Biochemist: The target is a DUF3553 domain-containing protein from Bacteroidota, possibly just one domain of it, and the binder is a nanobody. Both are numbered sequentially, with no antibody scheme.

Target: MVEHTPSSDFVASDTSGLKEGDKVEHQKFGFGVVIKMEGAAHNPIATVKFDQNGEKKIMLNYAKLRIL

Starting nanobody: QVQLQESGGGLVQPGGSLRLSCAASGRTFGIYSMGWFRQAPGKGREFVASIGGDGSNTDYTDSVKGRFTISRDNAKNTMYLQMNNLKPEDTATYYCARPDYDIFTSREEDYDHWGQGTQVTVSS

The two are predicted to dock like this:
């Protein structure tokens, strides 16, 4: 695992509008692209392909993601 | 700082049932996913099941589907594994684990905190 140093202006985004194809920054895993959305509407999960940390499923409630 | 403690292991006959518990200390239990892993003697530690923060998302390794049920009670800071129809190949030390981040995962390397383990032995 490659630990990411967050952008200096990092503030986690409201993820309610997140969709496949969106580019994101994760506080720990760095930059990536959303490749799949799943999960219940009240507990959605995004699969993100991170440039340096591979594919991970991110629980979007309380996610440490910034939408780019 | 989170600490995890498993309980509920023991010796059981094939076809029997056990319920494992994982008590968590620390804050914000319900925003993290959690998982169960197991390690049989002479083998690597393998994924068993995972559960999302509010309990609505679950995943299971194929060999336990239909027999094991993962659940959680966030008011009690506790995760459970109900194990039914136990088989000798389920014999292992069972560990609960939690990532530090917002991931839902079956990969051992993504888990940051681990319990000490509880022994489950299925023998006739």
């Amino acid at each position: 695992m490659v630990e990411h140093t967050p952008s200096s202006d990092f503030v986690a985004s409201d993820t309610s509008g997140l969709k496949e194809g969106d580019k994101v920054e994760h506080q720990k895993f760095g930059f990536g692209v959303v490749i799949k959305m799943e999960g219940a509407a009240h507990n959605p999960i995004a699969t993100v392909k991170f440039d340096q940390n591979g594919e991970k499923k991110i629980m979007l409630n309380y996610a440490k993601l910034r939408i780019l | 700082q989170v600490q995890l403690q498993e309980s509920g292991g023991g010796l059981v006959q094939p076809g029997g049932s056990l319920r494992l518990s994982c008590a968590a200390s620390g804050r914000t239990f319900g925003i993290y996913s959690m998982g169960w892993f197991r390690q049989a003697p002479g083998k690597g530690r393998e994924f068993v099941a995972s559960i999302g923060g509010d309990g609505s998302n679950t995943d299971y390794t194929d060999s336990v589907k239909g027999r094991f049920t993962i659940s959680r009670d966030n008011a009690k800071n506790t995760m459970y594994l109900q194990m039914n129809n136990l088989k000798p190949e389920d014999t292992a030390t069972y560990y609960c684990a939690r990532p530090d981040y917002d991931i839902f995962t079956s990969r051992e390397e993504d888990y940051d905190h681990w319990g000490q383990g509880t022994q489950v032995t299925v023998s006739s």

Where is the site?

Structural biologist: It spans target strand residues, including Ile45 and Lys56 through Met59, and loop residues such as His26, Lys28, Phe29, Asn43, Tyr62 and Ala63. Every structure and outcome here is computed rather than measured, with effects judged by comparing predicted interfaces. Each round edits the best design so far, the incumbent.

Biochemist: The opening edit is D102V, in the binder's CDR3. Asp102 hydrogen-bonds to the target's His26 and Lys64 backbone, rests against Ile58 and Ala63, and pairs backbones with Met59. What happens?

Structural biologist: It underperforms in silico, and the binder cannot be placed reliably. Valine has no polar side chain to keep those hydrogen bonds, which may contribute.

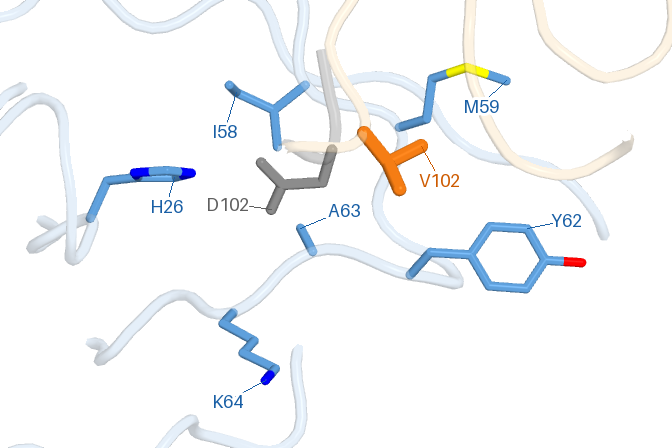
D102V near target His26, Met59 and Ala63, with the old side chain gray, the new one orange and target residues blue. In every panel, a dashed line is a polar contact in that particular model; the text goes by what most predictions agree on, which may be fewer bonds.

Biochemist: What about D102W, replacing the same aspartate beside His26 and Met59?

Structural biologist: That is a predicted loss, again with an uncertain pose. Tryptophan may be too bulky here. The starting design remains the incumbent.

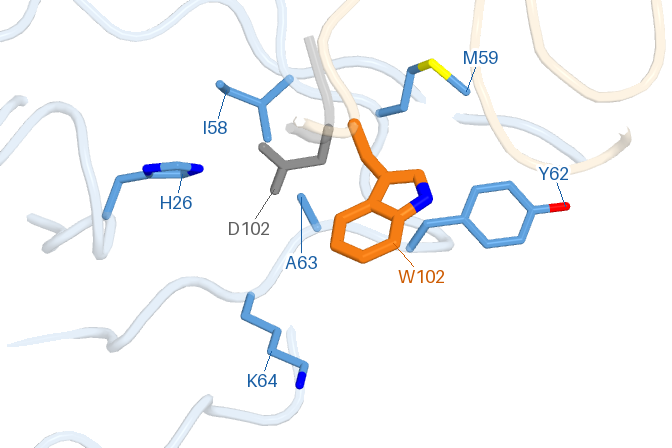
D102W with target His26, Ile58, Met59 and Ala63.

Biochemist: Next come S33F, Y101F and I103R together. In CDR1, Ser33 touches the target's Met59. In CDR3, Tyr101 lies against His26 and Lys28, and Ile103 against Phe29.

Structural biologist: Predicted binding is far weaker, and no trustworthy arrangement emerges. Crowding Met59 or putting a charge against Phe29 could each hurt, but the edits cannot be separated.

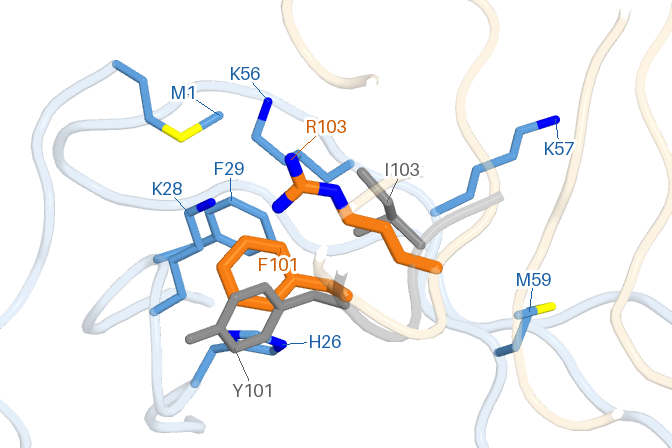
I103R and Y101F, overlaid on the earlier design's pose, near target His26, Lys28 and Phe29.

Biochemist: How does I31E fare? Ile31, in CDR1, leans on the target's Tyr62.

Structural biologist: It outperforms in silico and becomes the incumbent. Glu31 still leans on Tyr62, so the contacts don't explain the gain. An acid may suit this lysine-rich target, although no new salt bridge appears.

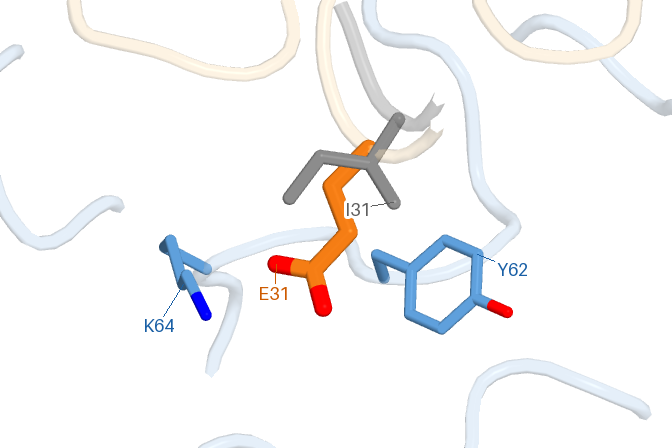
I31E with target Tyr62 and Lys64.

Biochemist: Now D102F, at the aspartate that bonds to the target's His26 and the Met59 and Lys64 backbones.

Structural biologist: It is predicted to be neutral and is not kept. Phe102 retains the backbone bond to Met59 and settles against Tyr62 and Ala63, while the binder's Asp54 gains a hydrogen bond to His42. The ring's packing plausibly offsets the lost polar bonds, with a fit that valine and tryptophan may lack.

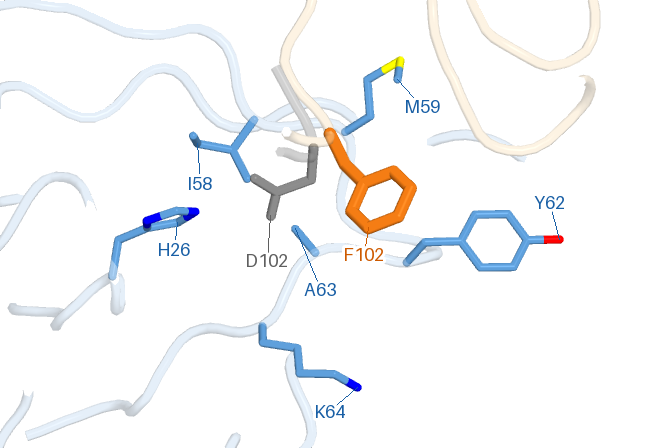
D102F with target His26, Met59, Tyr62 and Ala63.

Biochemist: And S33N alone, changing the serine that touches the target's Met59?

Structural biologist: That brings a large predicted loss. Asn33 only grazes Met59, and the binder's Tyr101 loses contact with His26, Gln27 and Lys28. A larger polar group probably fits poorly here and disturbs the seating of CDR3.

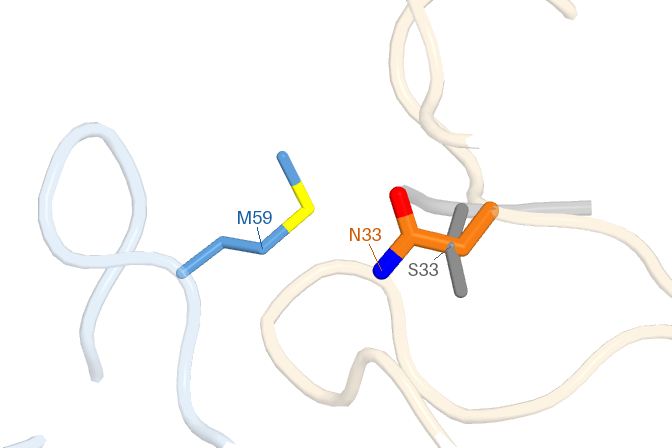
S33N beside target Met59.

Biochemist: In CDR2, Gly53 makes only glancing contact with the target's Met59. What does G53S do?

Structural biologist: Predicted binding is stronger, and the edit is carried forward. Ser53 hydrogen-bonds to the target's Asn43 and sits against Met59. A small side chain seems to fill space that glycine leaves empty.

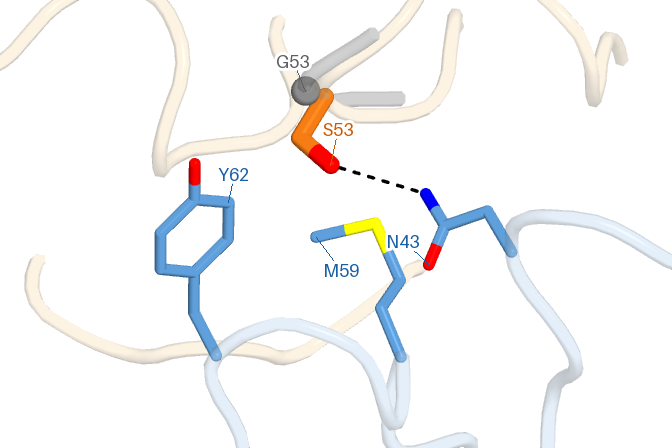
G53S with target Asn43, Met59 and Tyr62.

Biochemist: Nearby is S56Q. In the incumbent, Ser56 just brushes the target's Ala40, His42 and Asn43.

Structural biologist: The edit is predicted to be deleterious. Gln56 reaches His42, but the binder's Asp102 no longer rests against His26. The longer side chain may shift the binder, trading a central contact for a peripheral one.

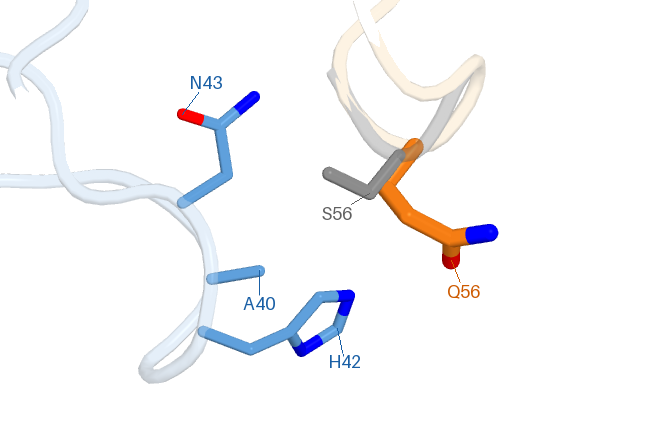
S56Q with target Ala40, His42 and Asn43.

Biochemist: This round combines N57I, Y101E and D102F. Asn57, in CDR2, bonds to the target's Ala40 and Asn43 backbones and touches Ile45. Tyr101 lies along His26, Gln27 and Lys28, and Asp102 bonds to His26 and the Met59 and Lys64 backbones.

Structural biologist: Together they give a predicted gain and form the new incumbent. Ile57 meets Ile45, Glu101 hydrogen-bonds to His26 while touching Lys28 and Phe29, and Phe102 lies against Tyr62 and Ala63. Ser53 loses its Asn43 bond, and the binder's Phe104 leaves Ile45. Glu101 may take over the aspartate's job at His26, freeing position 102 for a ring, but no single edit can claim the credit.

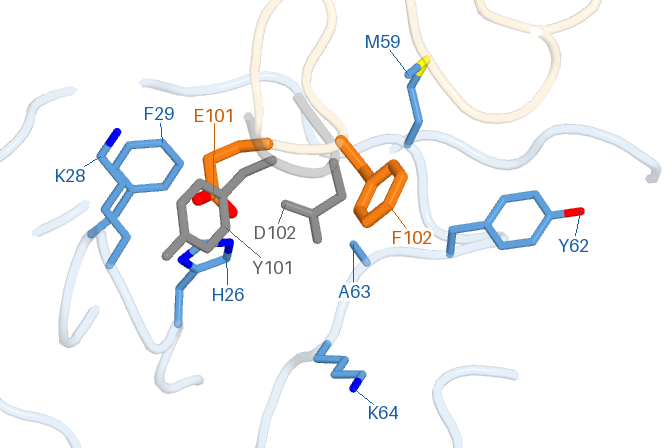
D102F and Y101E with target His26, Lys28, Phe29, Tyr62 and Ala63.

Biochemist: Then E101F, replacing the glutamate that bonds to the target's His26 and touches Lys28 and Phe29?

Structural biologist: It underperforms in silico by a wide margin. Phe101 still touches His26 and Lys28, but the hydrogen bond and Phe29 contact are gone. With phenylalanine at 102, the binder probably depends on 101 as its polar partner for His26.

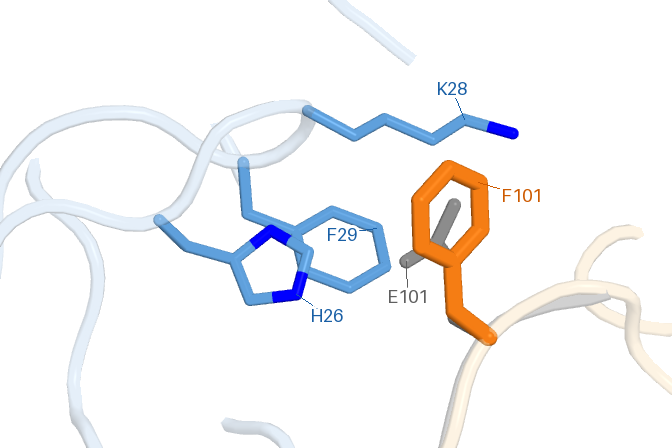
E101F with target His26, Lys28 and Phe29.

Biochemist: What of G52Y? Gly52, in CDR2, scarcely reaches the target's Met59.

Structural biologist: Predicted binding is weaker. Tyr52 hydrogen-bonds to Asn43 and the Pro44 backbone and touches Ile45 and Met59. However, the binder's Ser33 and Ser53 lose Met59, and Asp54 loses its His42 bond. The big ring appears to win its contacts by displacing its neighbours.

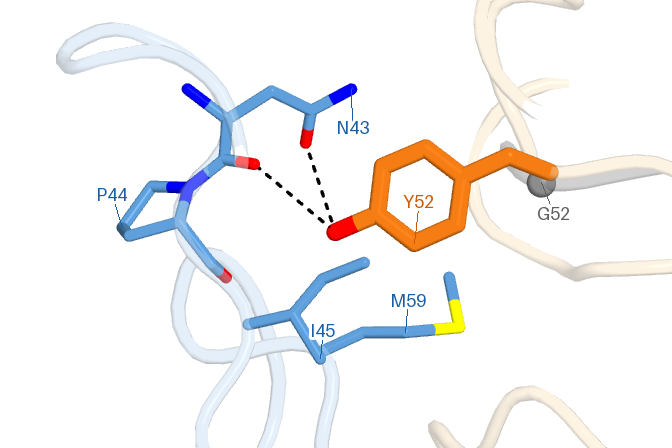
G52Y with target Asn43, Pro44, Ile45 and Met59.

Biochemist: F102D restores the original residue. Phe102 currently pairs backbones with the target's Met59 and rests against Tyr62 and Ala63.

Structural biologist: The predicted loss is large. Asp102 recovers its bonds to His26 and the Lys64 backbone, and Glu101 gains a salt bridge to Lys28, but position 102 loses Tyr62 and Asp54 loses His42. The two residues were about equal beside Tyr101, so context matters. Perhaps adjacent acids repel each other or compete for His26.

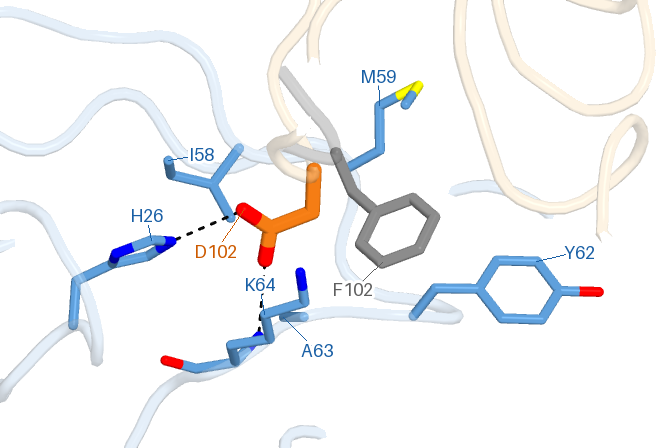
F102D with target His26, Met59, Tyr62 and Lys64.

Biochemist: Consider I57S, F102D and F104I together. Ile57 touches the target's Ile45, and Phe102 touches Tyr62 and Ala63. Phe104, in CDR3, pairs backbones with Lys57 and lies against it and Met59.

Structural biologist: This set is predicted to be strongly deleterious. The backbone bonds survive, but Ser57 and Asp102 now lean on Met59, and Ile104 touches only Lys57. Lost hydrophobic packing is a likely cause. F102D alone is already costly, so the share of the other edits is unclear.

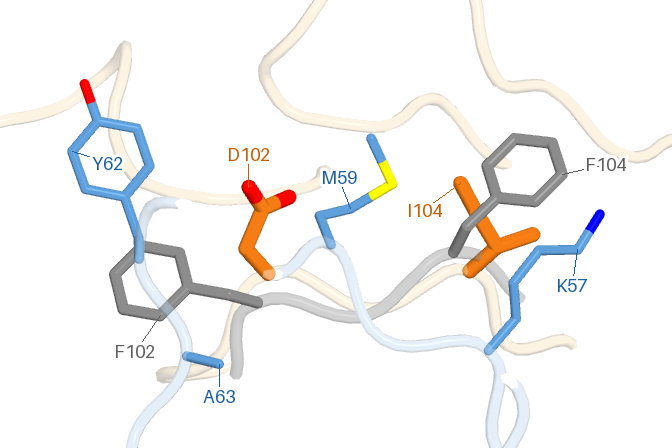
F102D and F104I with target Lys57, Met59, Tyr62 and Ala63.

Biochemist: How about G52V, at the glycine that skims the target's Met59?

Structural biologist: There is essentially no predicted change, so glycine stays. Val52 contacts Met59, while the binder's Ile57 loses Ile45, perhaps an even trade. The position seems to accommodate valine more easily than tyrosine.

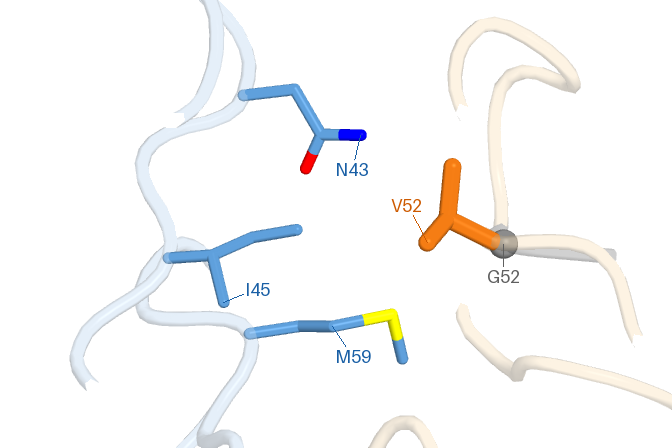
G52V with target Asn43, Ile45 and Met59.

Biochemist: And Y32L? Tyr32, in CDR1, has only marginal contact with the target's Met59.

Structural biologist: It underperforms in silico. Leu32 is just as marginal, and the binder's Ser56 gains a bond to Asn43, so the contacts offer no explanation. Tyrosine might help support the binder's own loops.

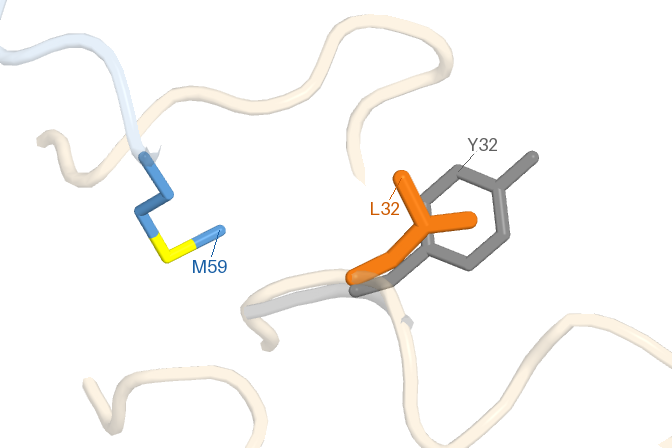
Y32L near target Met59.

Biochemist: Now F102R, I103S and F104I, consecutive in CDR3. The old side chains meet the target's Tyr62 and Ala63, Phe29, and Lys57 and Met59, respectively.

Structural biologist: Predicted binding is much weaker. Arg102 and Ile104 keep their predecessors' partners, and Arg102 adds a bond to the Tyr62 backbone, but Ser103 hardly reaches Phe29. Elsewhere, Asp54 loses His42 and Ile57 loses Ile45. Reduced hydrophobic surface and added positive charge near target lysines are both plausible causes.

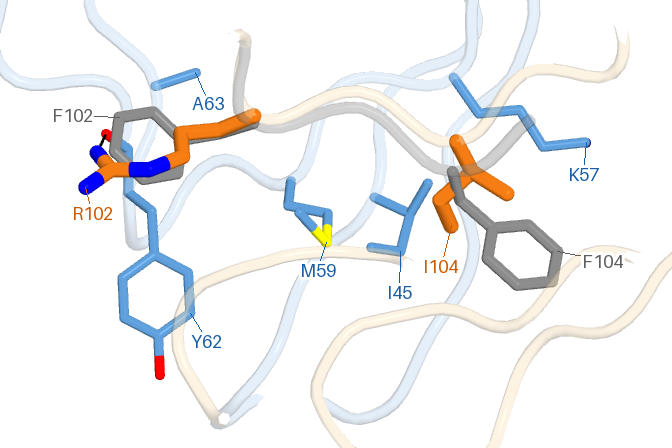
F102R and F104I with target Lys57, Met59, Tyr62 and Ala63.

Biochemist: What does F104D do? Phe104 pairs backbones with the target's Lys57 and lies against it and Met59.

Structural biologist: It produces a large predicted loss. Asp104 keeps the backbone bond and Lys57 contact but forms no salt bridge and lets go of Met59. Asp54 also loses His42. Covering the methionine seems to matter more than offering an acid to the lysine.

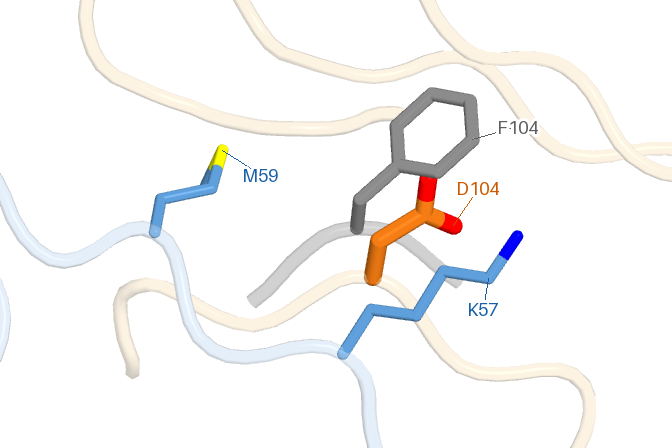
F104D with target Lys57 and Met59.

Biochemist: Which design comes out best overall?

Structural biologist: The incumbent carrying I31E, G53S, N57I, Y101E and D102F. It far outperforms the start in silico, and its interface is predicted with confidence.

Final nanobody: QVQLQESGGGLVQPGGSLRLSCAASGRTFGEYSMGWFRQAPGKGREFVASIGSDGSITDYTDSVKGRFTISRDNAKNTMYLQMNNLKPEDTATYYCARPDEFIFTSREEDYDHWGQGTQVTVSS

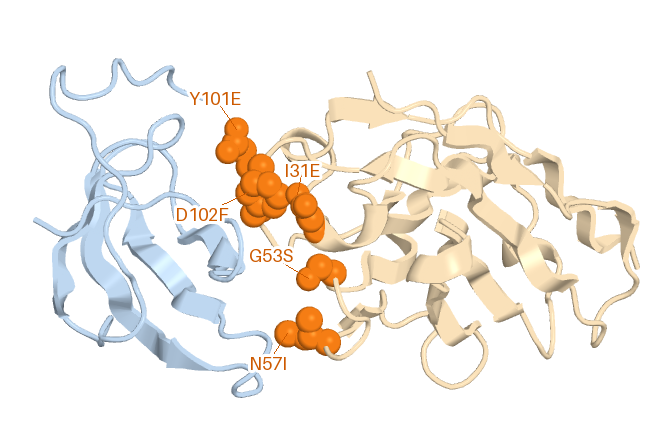
The final complex, with the target pale blue, the binder pale orange and side chains that differ from the start as orange spheres.

Biochemist: So what does this target want from a binder?

Structural biologist: The predictions favor a CDR3 that pairs backbones with the target's Met59 and Lys57, through binder positions 102 and 104. They favor phenylalanine at both, one against Tyr62 and Ala63 and the other against Lys57 and Met59, with Glu101 as the polar partner for His26. Ile103 covers Phe29, though it is never tested alone, and Asp110 keeps a salt bridge to Lys56.

Around that core, they favor small residues at binder positions 33, 52 and 53 beside Met59, including serine at 53, along with glutamate at 31 and tyrosine at 32. Asp54 bonds to the target's His42 and Asn43, and Ile57 meets Ile45, although its own contribution is not isolated.

They disfavor enlarging 33 or 56, a bulky ring at 52, valine or tryptophan at 102, acids at both 101 and 102, and aspartate at 104. With Phe102 in place, they also disfavor losing the His26 bond at 101. New contacts tend not to help when they cost the binder its existing ones around Met59 and His26.